Student: How does a binder grip a site that sets a run of aspartates beside aromatic rings? The target is a putative gamma-glutamylcyclotransferase from Actinocorallia, and its partner is an 87-residue minibinder.

Target: MPDLFVYGTLRFPEILEALLGRVPRLSPASADGWRVAALPGLAYPGLVRAEGRAEGLVVEGLAEAELEILHAYEDDDYTVETVPLTDGRRALAYVWRHAALPDAWDPAAFDVAAWVPVCVAFRAELPRDRAPREAG

Starting binder: MSVSEQIRELLRNNGYSEDEIERVMKILKRFRKRIRRLRERHRKGASGKDIEREIRRLRHRLRRRGLPPEDVIERIISILLSSDDDD

Co-folded model of the target and the binder:
């Protein structure tokens, strides 16, 4: 089961809860040679190659069906790449495919509560045969 | 009125600027092309699951931009699906 490095909307437990029905184990992580960039006209960020360090979290213990949900949520504006982390782990990450702004994306400025309904709506529309069953 | 003109008018009536409308129309152009192609395959016997997936992707894309209320999103989708004639 691969680890996933998250740096944008998926770094928030509320978003993971909305998409997966649980909050997986999260641990702090960084990736050298990347930055978390603001994107033109978008509230969410992208991971792009650059001098510097991208800060985020590793999401651990994802089931394959859960990873499929997250892939669909990020859709085709991102590619999935394996990224070496500063602590020696390697993780999958969603890498932005398009132009990014020179500005850094600020996770503290992101309105998580306003974003939760976007995630709830997305999850509700996925085919039932791909939805993880609710725990308990 | 063409599909594009109908959607532009809908967005203007909902208070969107011309810049916002053009950004939406750019998104829709890609999805409309894919949906039209998939509808053709469906008419030839292919499953409609790919059409449903593209519509879900379009909704998600529009919601992520902070675009209009759900009822306006559904009207955009309805307009896209009701006609092949914007070419």
């Amino acid at each position: 089961m691969p680890d996933l490095f998250v740096y944008g909307t998926l770094r928030f437990p509320e978003i993971l809860e909305a998409l997966l029905g649980r909050v997986p184990r999260l641990s702090p992580a960084s990736a050298d040679g990347w930055r978390v960039a603001a994107l033109p006209g978008l509230a969410y960020p992208g991971l792009v190659r650059a001098e510097g360090r991208a800060e985020g979290l590793v999401v651990e213990g994802l089931a394959e069906a859960e990873l499929e949900i997250l892939h669909a949520y990020e859709d085709d504006d991102y590619t999935v790449e394996t990224v070496p982390l500063t602590d020696g782990r390697r993780a999958l990450a969603y890498v932005w495919r398009h132009a990014a702004l020179p500005d850094a994306w600020d996770p503290a400025a992101f309105d998580v509560a306003a974003w939760v309904p976007v995630c709830v709506a997305f999850r509700a529309e996925l085919p039932r045969d791909r939805a993880p069953r609710e725990a308990g | 009125m063409s599909v594009s003109e109908q959607i532009r008018e809908l967005l203007r009536n909902n208070g969107y600027s011309e810049d916002e409308i053009e950004r939406v129309m750019k998104i829709l152009k890609r999805f409309r092309k894919r949906i039209r192609r998939l509808r053709e395959r469906h008419r030839k016997g292919a499953s409609g699951k790919d059409i449903e997936r593209e519509i879900r992707r379009l909704r998600h894309r529009l919601r992520r931009r902070g675009l209009p209320p759900e009822d306006v999103i559904e009207r955009i989708i309805s307009i896209l699906l009701s006609s092949d004639d914007d070419d």

Tutor: It must complement both charge and nonpolar surface. Every structure and outcome here is predicted, and no binding has been measured. Initially, binder R30, R57 and R61 form salt bridges within the target's D75 to D77 loop. Binder R56, H60, R63, R64 and R65, on the third helix, meet the surrounding surface.

Student: What's the verdict on R23L/R64K in the binder?

Tutor: Neutral. Predicted binding is about the same, so the starting design remains the template, the best so far. Neither residue at 23 makes steady contact, and K64 rests against target Y44 and W115 as arginine does. Binder R61 loses its bridge to target D77, and binder R56 nears the like-charged target R130.

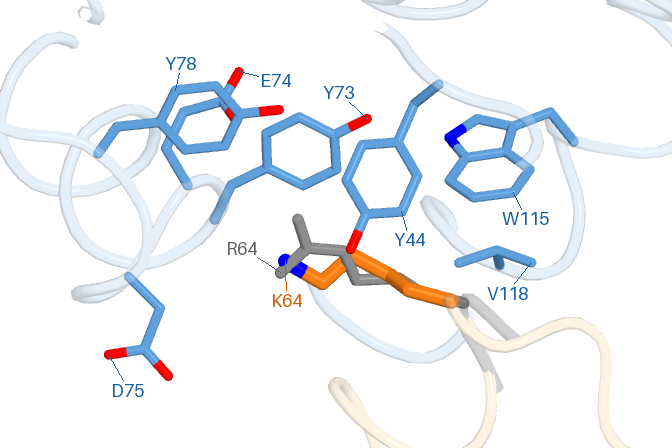
R64K near target Y44 and W115, with the old side chain gray, the new one orange and target residues blue. Each close-up shows one of several predicted models, with close polar atoms joined by dashes; some don't hold up in repeat predictions, and the text doesn't count them.

Student: Should K49R/R64K/R65Q be avoided?

Tutor: No, it boosts predicted binding and becomes the template. Position 49 makes no lasting contact, and K64 keeps both aromatic partners. Where R65 leans on target L42, Q65 only grazes G41 and L42, while binder R63 gains packing against target V118. That packing may help, but no single mutation can claim the credit.

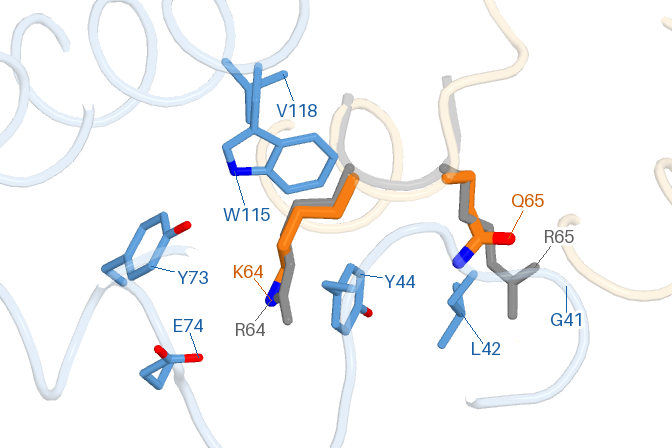
R64K/R65Q beside target G41, L42, Y44 and W115.

Student: Rank R61Y/R63F/Q65I against the template: which binds more strongly?

Tutor: The template is predicted to, by far, and the mutant has no reliable placement. In the template, R61 pairs with target D75, D76 and D77, and R63 with E125. Neutral rings cannot make those salt bridges, which probably matters more than altering Q65's faint contact.

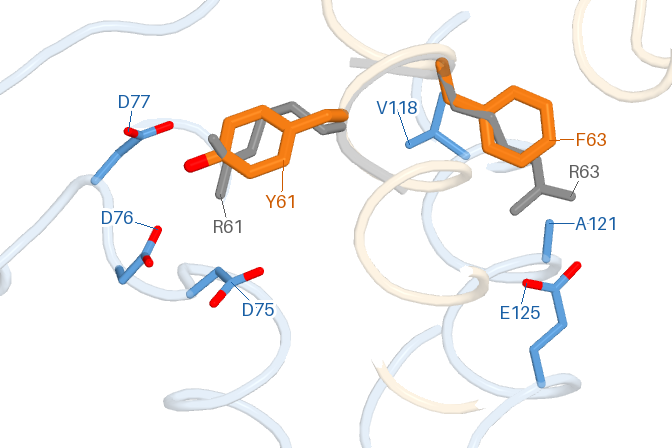
R61Y/R63F overlaid on the template's pose, near target D75, D76, D77 and E125.

Student: What's the verdict on H60R/K64V?

Tutor: Unfavourable, with far weaker modelled binding and an uncertain pose. H60 ordinarily hydrogen-bonds to the backbone of target Y73 and nestles against Y73 and F122. Arginine may fit that space poorly, and valine may fall short of target Y44 and W115.

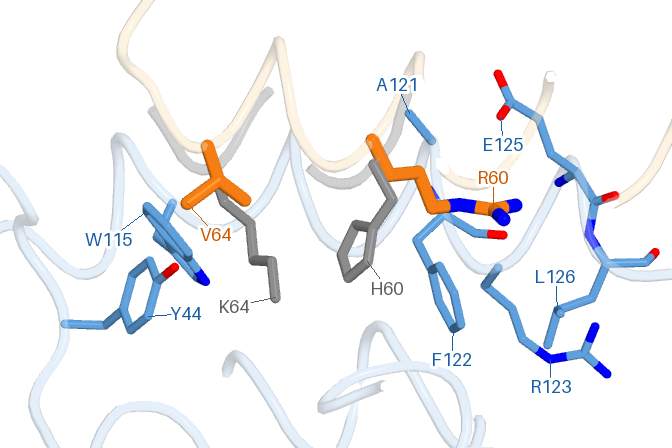
H60R/K64V on the template's pose, with target Y44, W115 and F122.

Student: Should R56K/K64Y be avoided?

Tutor: Yes, predicted binding drops sharply, leaving the new contacts unknown. R56 lies along target E125, L126 and P127, and lysine keeps its charge but lacks its flat guanidinium group. Tyrosine at 64 sheds a charge and might crowd the target's rings.

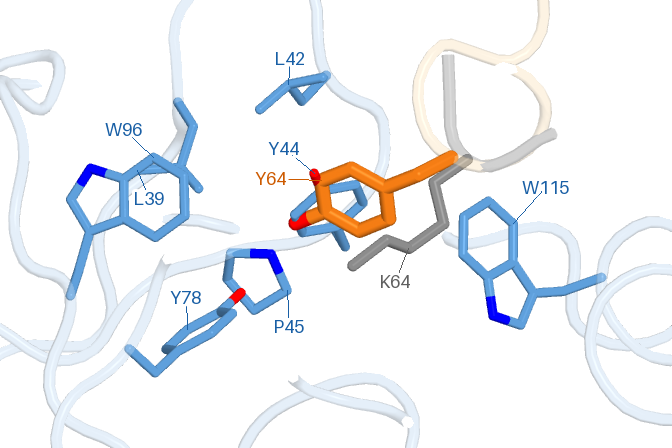
K64Y placed on the template's pose, among target L42, Y44 and W115.

Student: How does R23H/R56A/R63Q rank against the template?

Tutor: Far below it in predicted binding, with no dependable pose. All three arginines touch the target in this template, R23 at G41. Alanine removes most of the packing surface at 56, and glutamine at 63 cannot form a salt bridge with target E125, so several losses may add up.

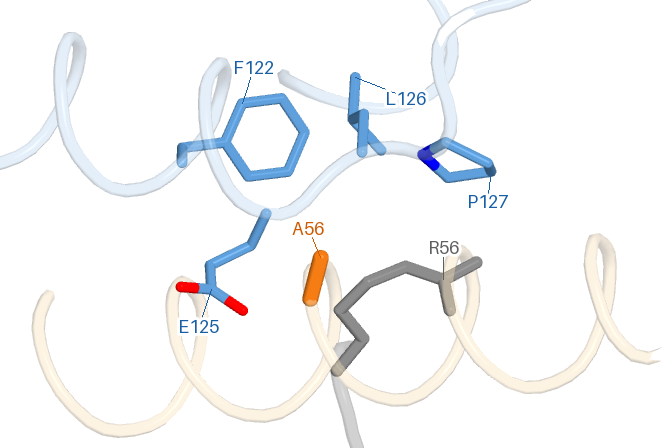
R56A beside target E125, L126 and P127.

Student: And the verdict on R59K/R63Q/K64N?

Tutor: Unfavourable: expected binding is much weaker, and no clear arrangement emerges. R59 only brushes target E125, so likelier causes are the missing charge at 63 and a short, polar asparagine where lysine's methylene chain meets the rings.

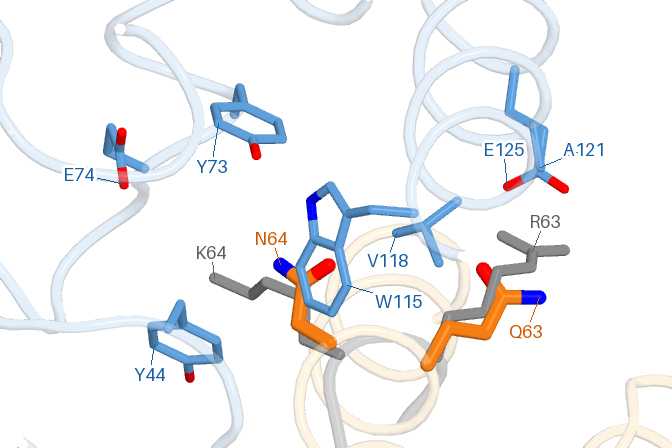
R63Q/K64N superimposed on the template's pose, near target Y44, W115 and E125.

Student: Is R56F/H60W one to avoid?

Tutor: Yes, computed binding drops, though the mutant still docks. F56 adds target F122 to that position's contacts, while W60 keeps histidine's interactions and adds target V118. However, binder R61 loses target D77, and R63 loses its packing on V118 and A121. The bulky rings may gain contacts at their neighbours' expense.

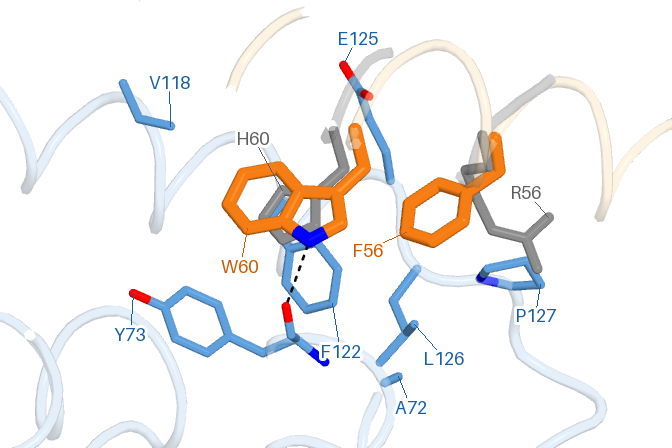
R56F/H60W with target Y73, V118, F122 and E125.

Student: Which binds more strongly, R56F/H60L/R63A or the template?

Tutor: The template, by a wide predicted margin, and the mutant's position is unresolved. Leucine's side chain cannot hydrogen-bond to target Y73, and alanine cannot pair with E125. Extra hydrophobicity seems a poor substitute for these polar links.

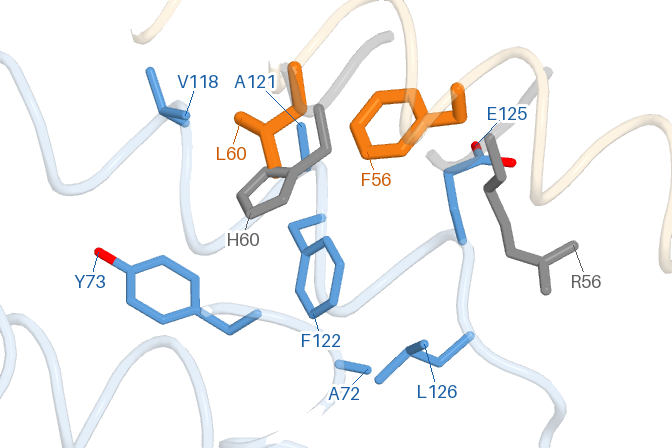
R56F/H60L near target Y73, F122 and E125.

Student: What's the verdict on R57M/R61T/K64N?

Tutor: Unfavourable, with far weaker predicted binding and no trustworthy pose. R57 bridges to target D75 and D76, and R61 to all three aspartates. Neutralising both plausibly leaves that loop short of countercharge, while N64 offers the rings less hydrocarbon.

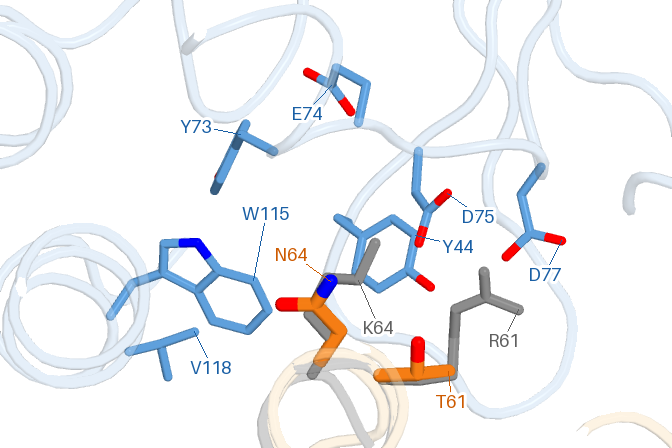
R61T/K64N laid onto the template's pose, near target Y44, D75, D77 and W115.

Student: Should R56Y/R57H/R63Y be avoided?

Tutor: Yes, modelled binding falls steeply, and the new contacts cannot be assigned. Each arginine replaced sits by an acid, either target E125 or D75 and D76. Tyrosine is neutral and histidine mostly so, which suggests lost charge complementarity.

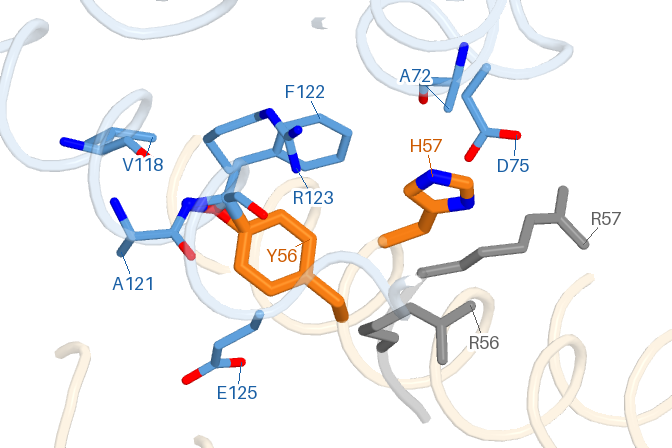
R56Y/R57H beside target D75, F122 and E125.

Student: Rank R23S/H60M/R61N against the template.

Tutor: The template is expected to bind far more strongly, and the mutant finds no convincing fit. Serine may not reach target G41, methionine cannot donate histidine's hydrogen bond, and asparagine offers the aspartates no charge. Their separate effects are unknown.

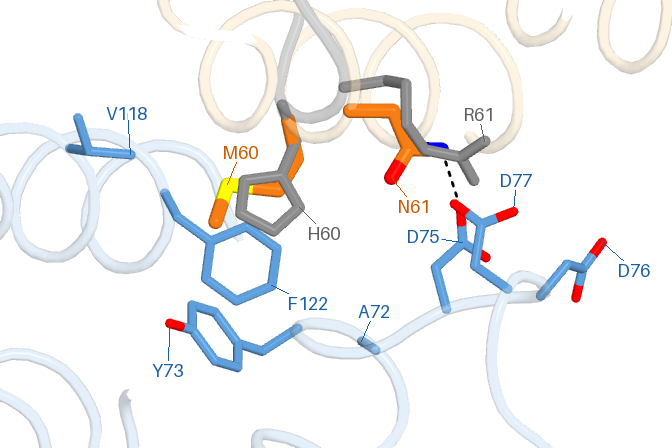
H60M/R61N with target Y73, D75, D76, D77 and F122.

Student: What's the verdict on R23L/L67I?

Tutor: Favourable: predicted binding improves, and this becomes the template. L23 gives up arginine's contact with target G41, whose backbone now hydrogen-bonds to binder Q65. Loop position 67 has no steady contact before or after. Leucine may make room for Q65, but binder R61 also loses its bridges to target D75 and D76, so the contacts explain the gain only partly.

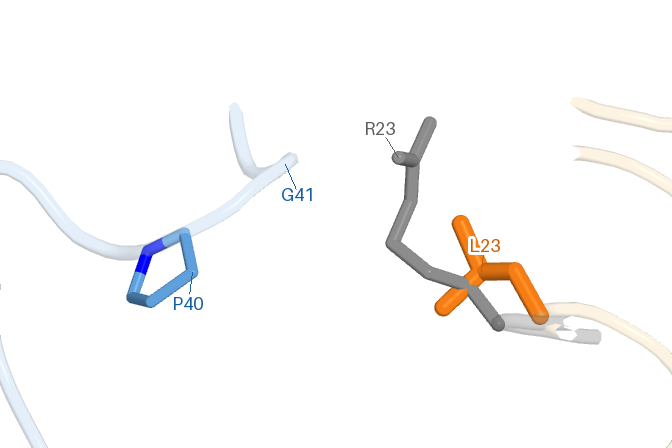
R23L next to target P40 and G41.

Student: Should K29R/R56F be avoided?

Tutor: Not necessarily; it's predicted to be neutral, and the template stays. Position 29 remains out of steady contact. R56 now packs only against target E125, whereas F56 also reaches F122, L126 and P127, with no evident benefit. This tolerance points to H60W as the problem in R56F/H60W, although the templates differ.

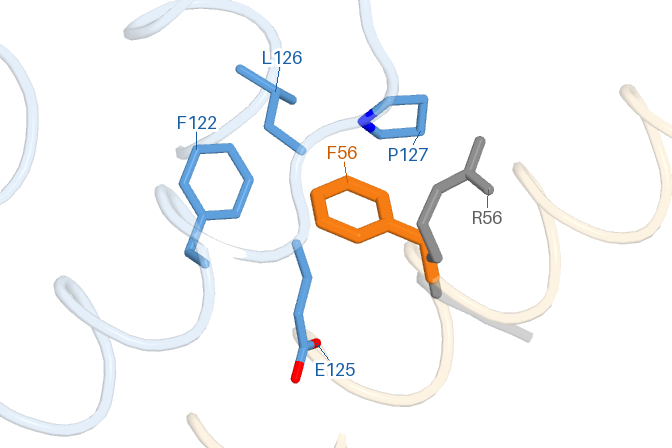
R56F against target F122, E125, L126 and P127.

Student: Which is stronger, D50E/R56E/K64Q or the template?

Tutor: The template, by a large computed margin, with the mutant's pose in doubt. D50 has no stable target partner, but R56E would put an acid beside target E125, and K64Q removes another positive charge. Repulsion from this acidic site is a reasonable guess.

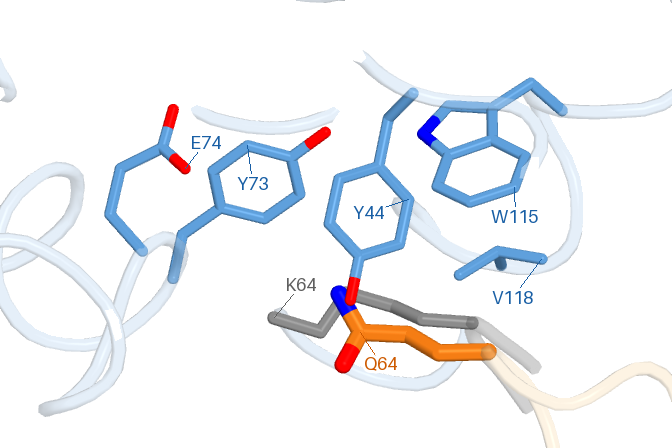
K64Q overlaid on the template's pose, near target Y44, E74 and W115.

Student: Your verdict on R57L/R59N/R63K?

Tutor: Unfavourable, with much weaker predicted binding and no settled placement. Leucine cannot bridge to target D75 and D76, while R59 has little contact to lose. K63 stays positive but may not reproduce arginine's fit across target V118, A121 and E125.

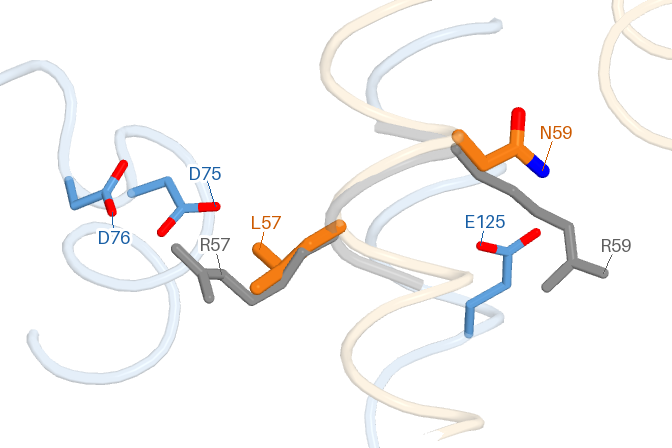
R57L/R59N on the template's pose, with target D75, D76 and E125.

Student: Should D50E/R57F/K64Y be avoided?

Tutor: Yes, expected binding plunges, and the geometry is unclear. With D50 outside the interface, suspicion falls on losing R57's salt bridges and on putting a rigid ring where flexible K64 meets target Y44 and W115.

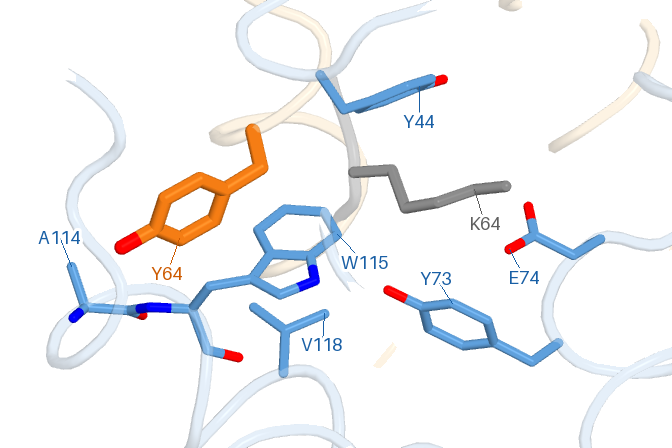
K64Y among target Y44, Y73 and W115.

Student: Which design is best overall?

Tutor: The one carrying R23L/K49R/R64K/R65Q/L67I. It is predicted to bind far better than the start, with a confidently modelled interface.

Final binder: MSVSEQIRELLRNNGYSEDEIELVMKILKRFRKRIRRLRERHRKGASGRDIEREIRRLRHRLRKQGIPPEDVIERIISILLSSDDDD

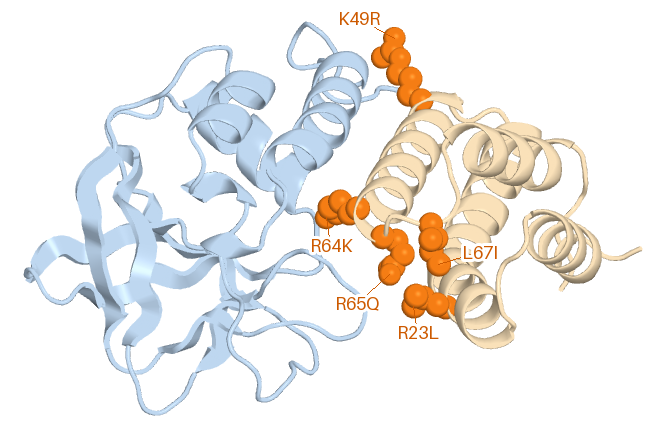
The final complex, with the target pale blue, the binder pale orange and side chains that differ from the start as orange spheres.

Student: So what does this target want from a binder?

Tutor: The predictions favour a positively charged helical face. Binder arginines cover the target's acidic loop: R30 pairs with D76 and D77, R57 with D75 and D76, and R61 with D77. Binder R63 bridges to target E125 while lying against V118 and A121.

For the target's aromatics, they favour histidine at binder position 60, which packs against Y73 and F122 and hydrogen-bonds to the Y73 backbone, and a long, flexible lysine or arginine at 64, against Y44 and W115. Position 56 accepts arginine or phenylalanine. At the edge, glutamine at 65 can bond to the backbone of target G41 in the design with L23 and I67.

They argue against stripping charge from 57, 61 or 63, replacing H60, putting an acid at 56, or using shorter neutral or aromatic side chains at 64. Every mutant combines mutations, so these preferences are inferences, but the predicted gains come from modest changes that keep the central charges and the histidine in place.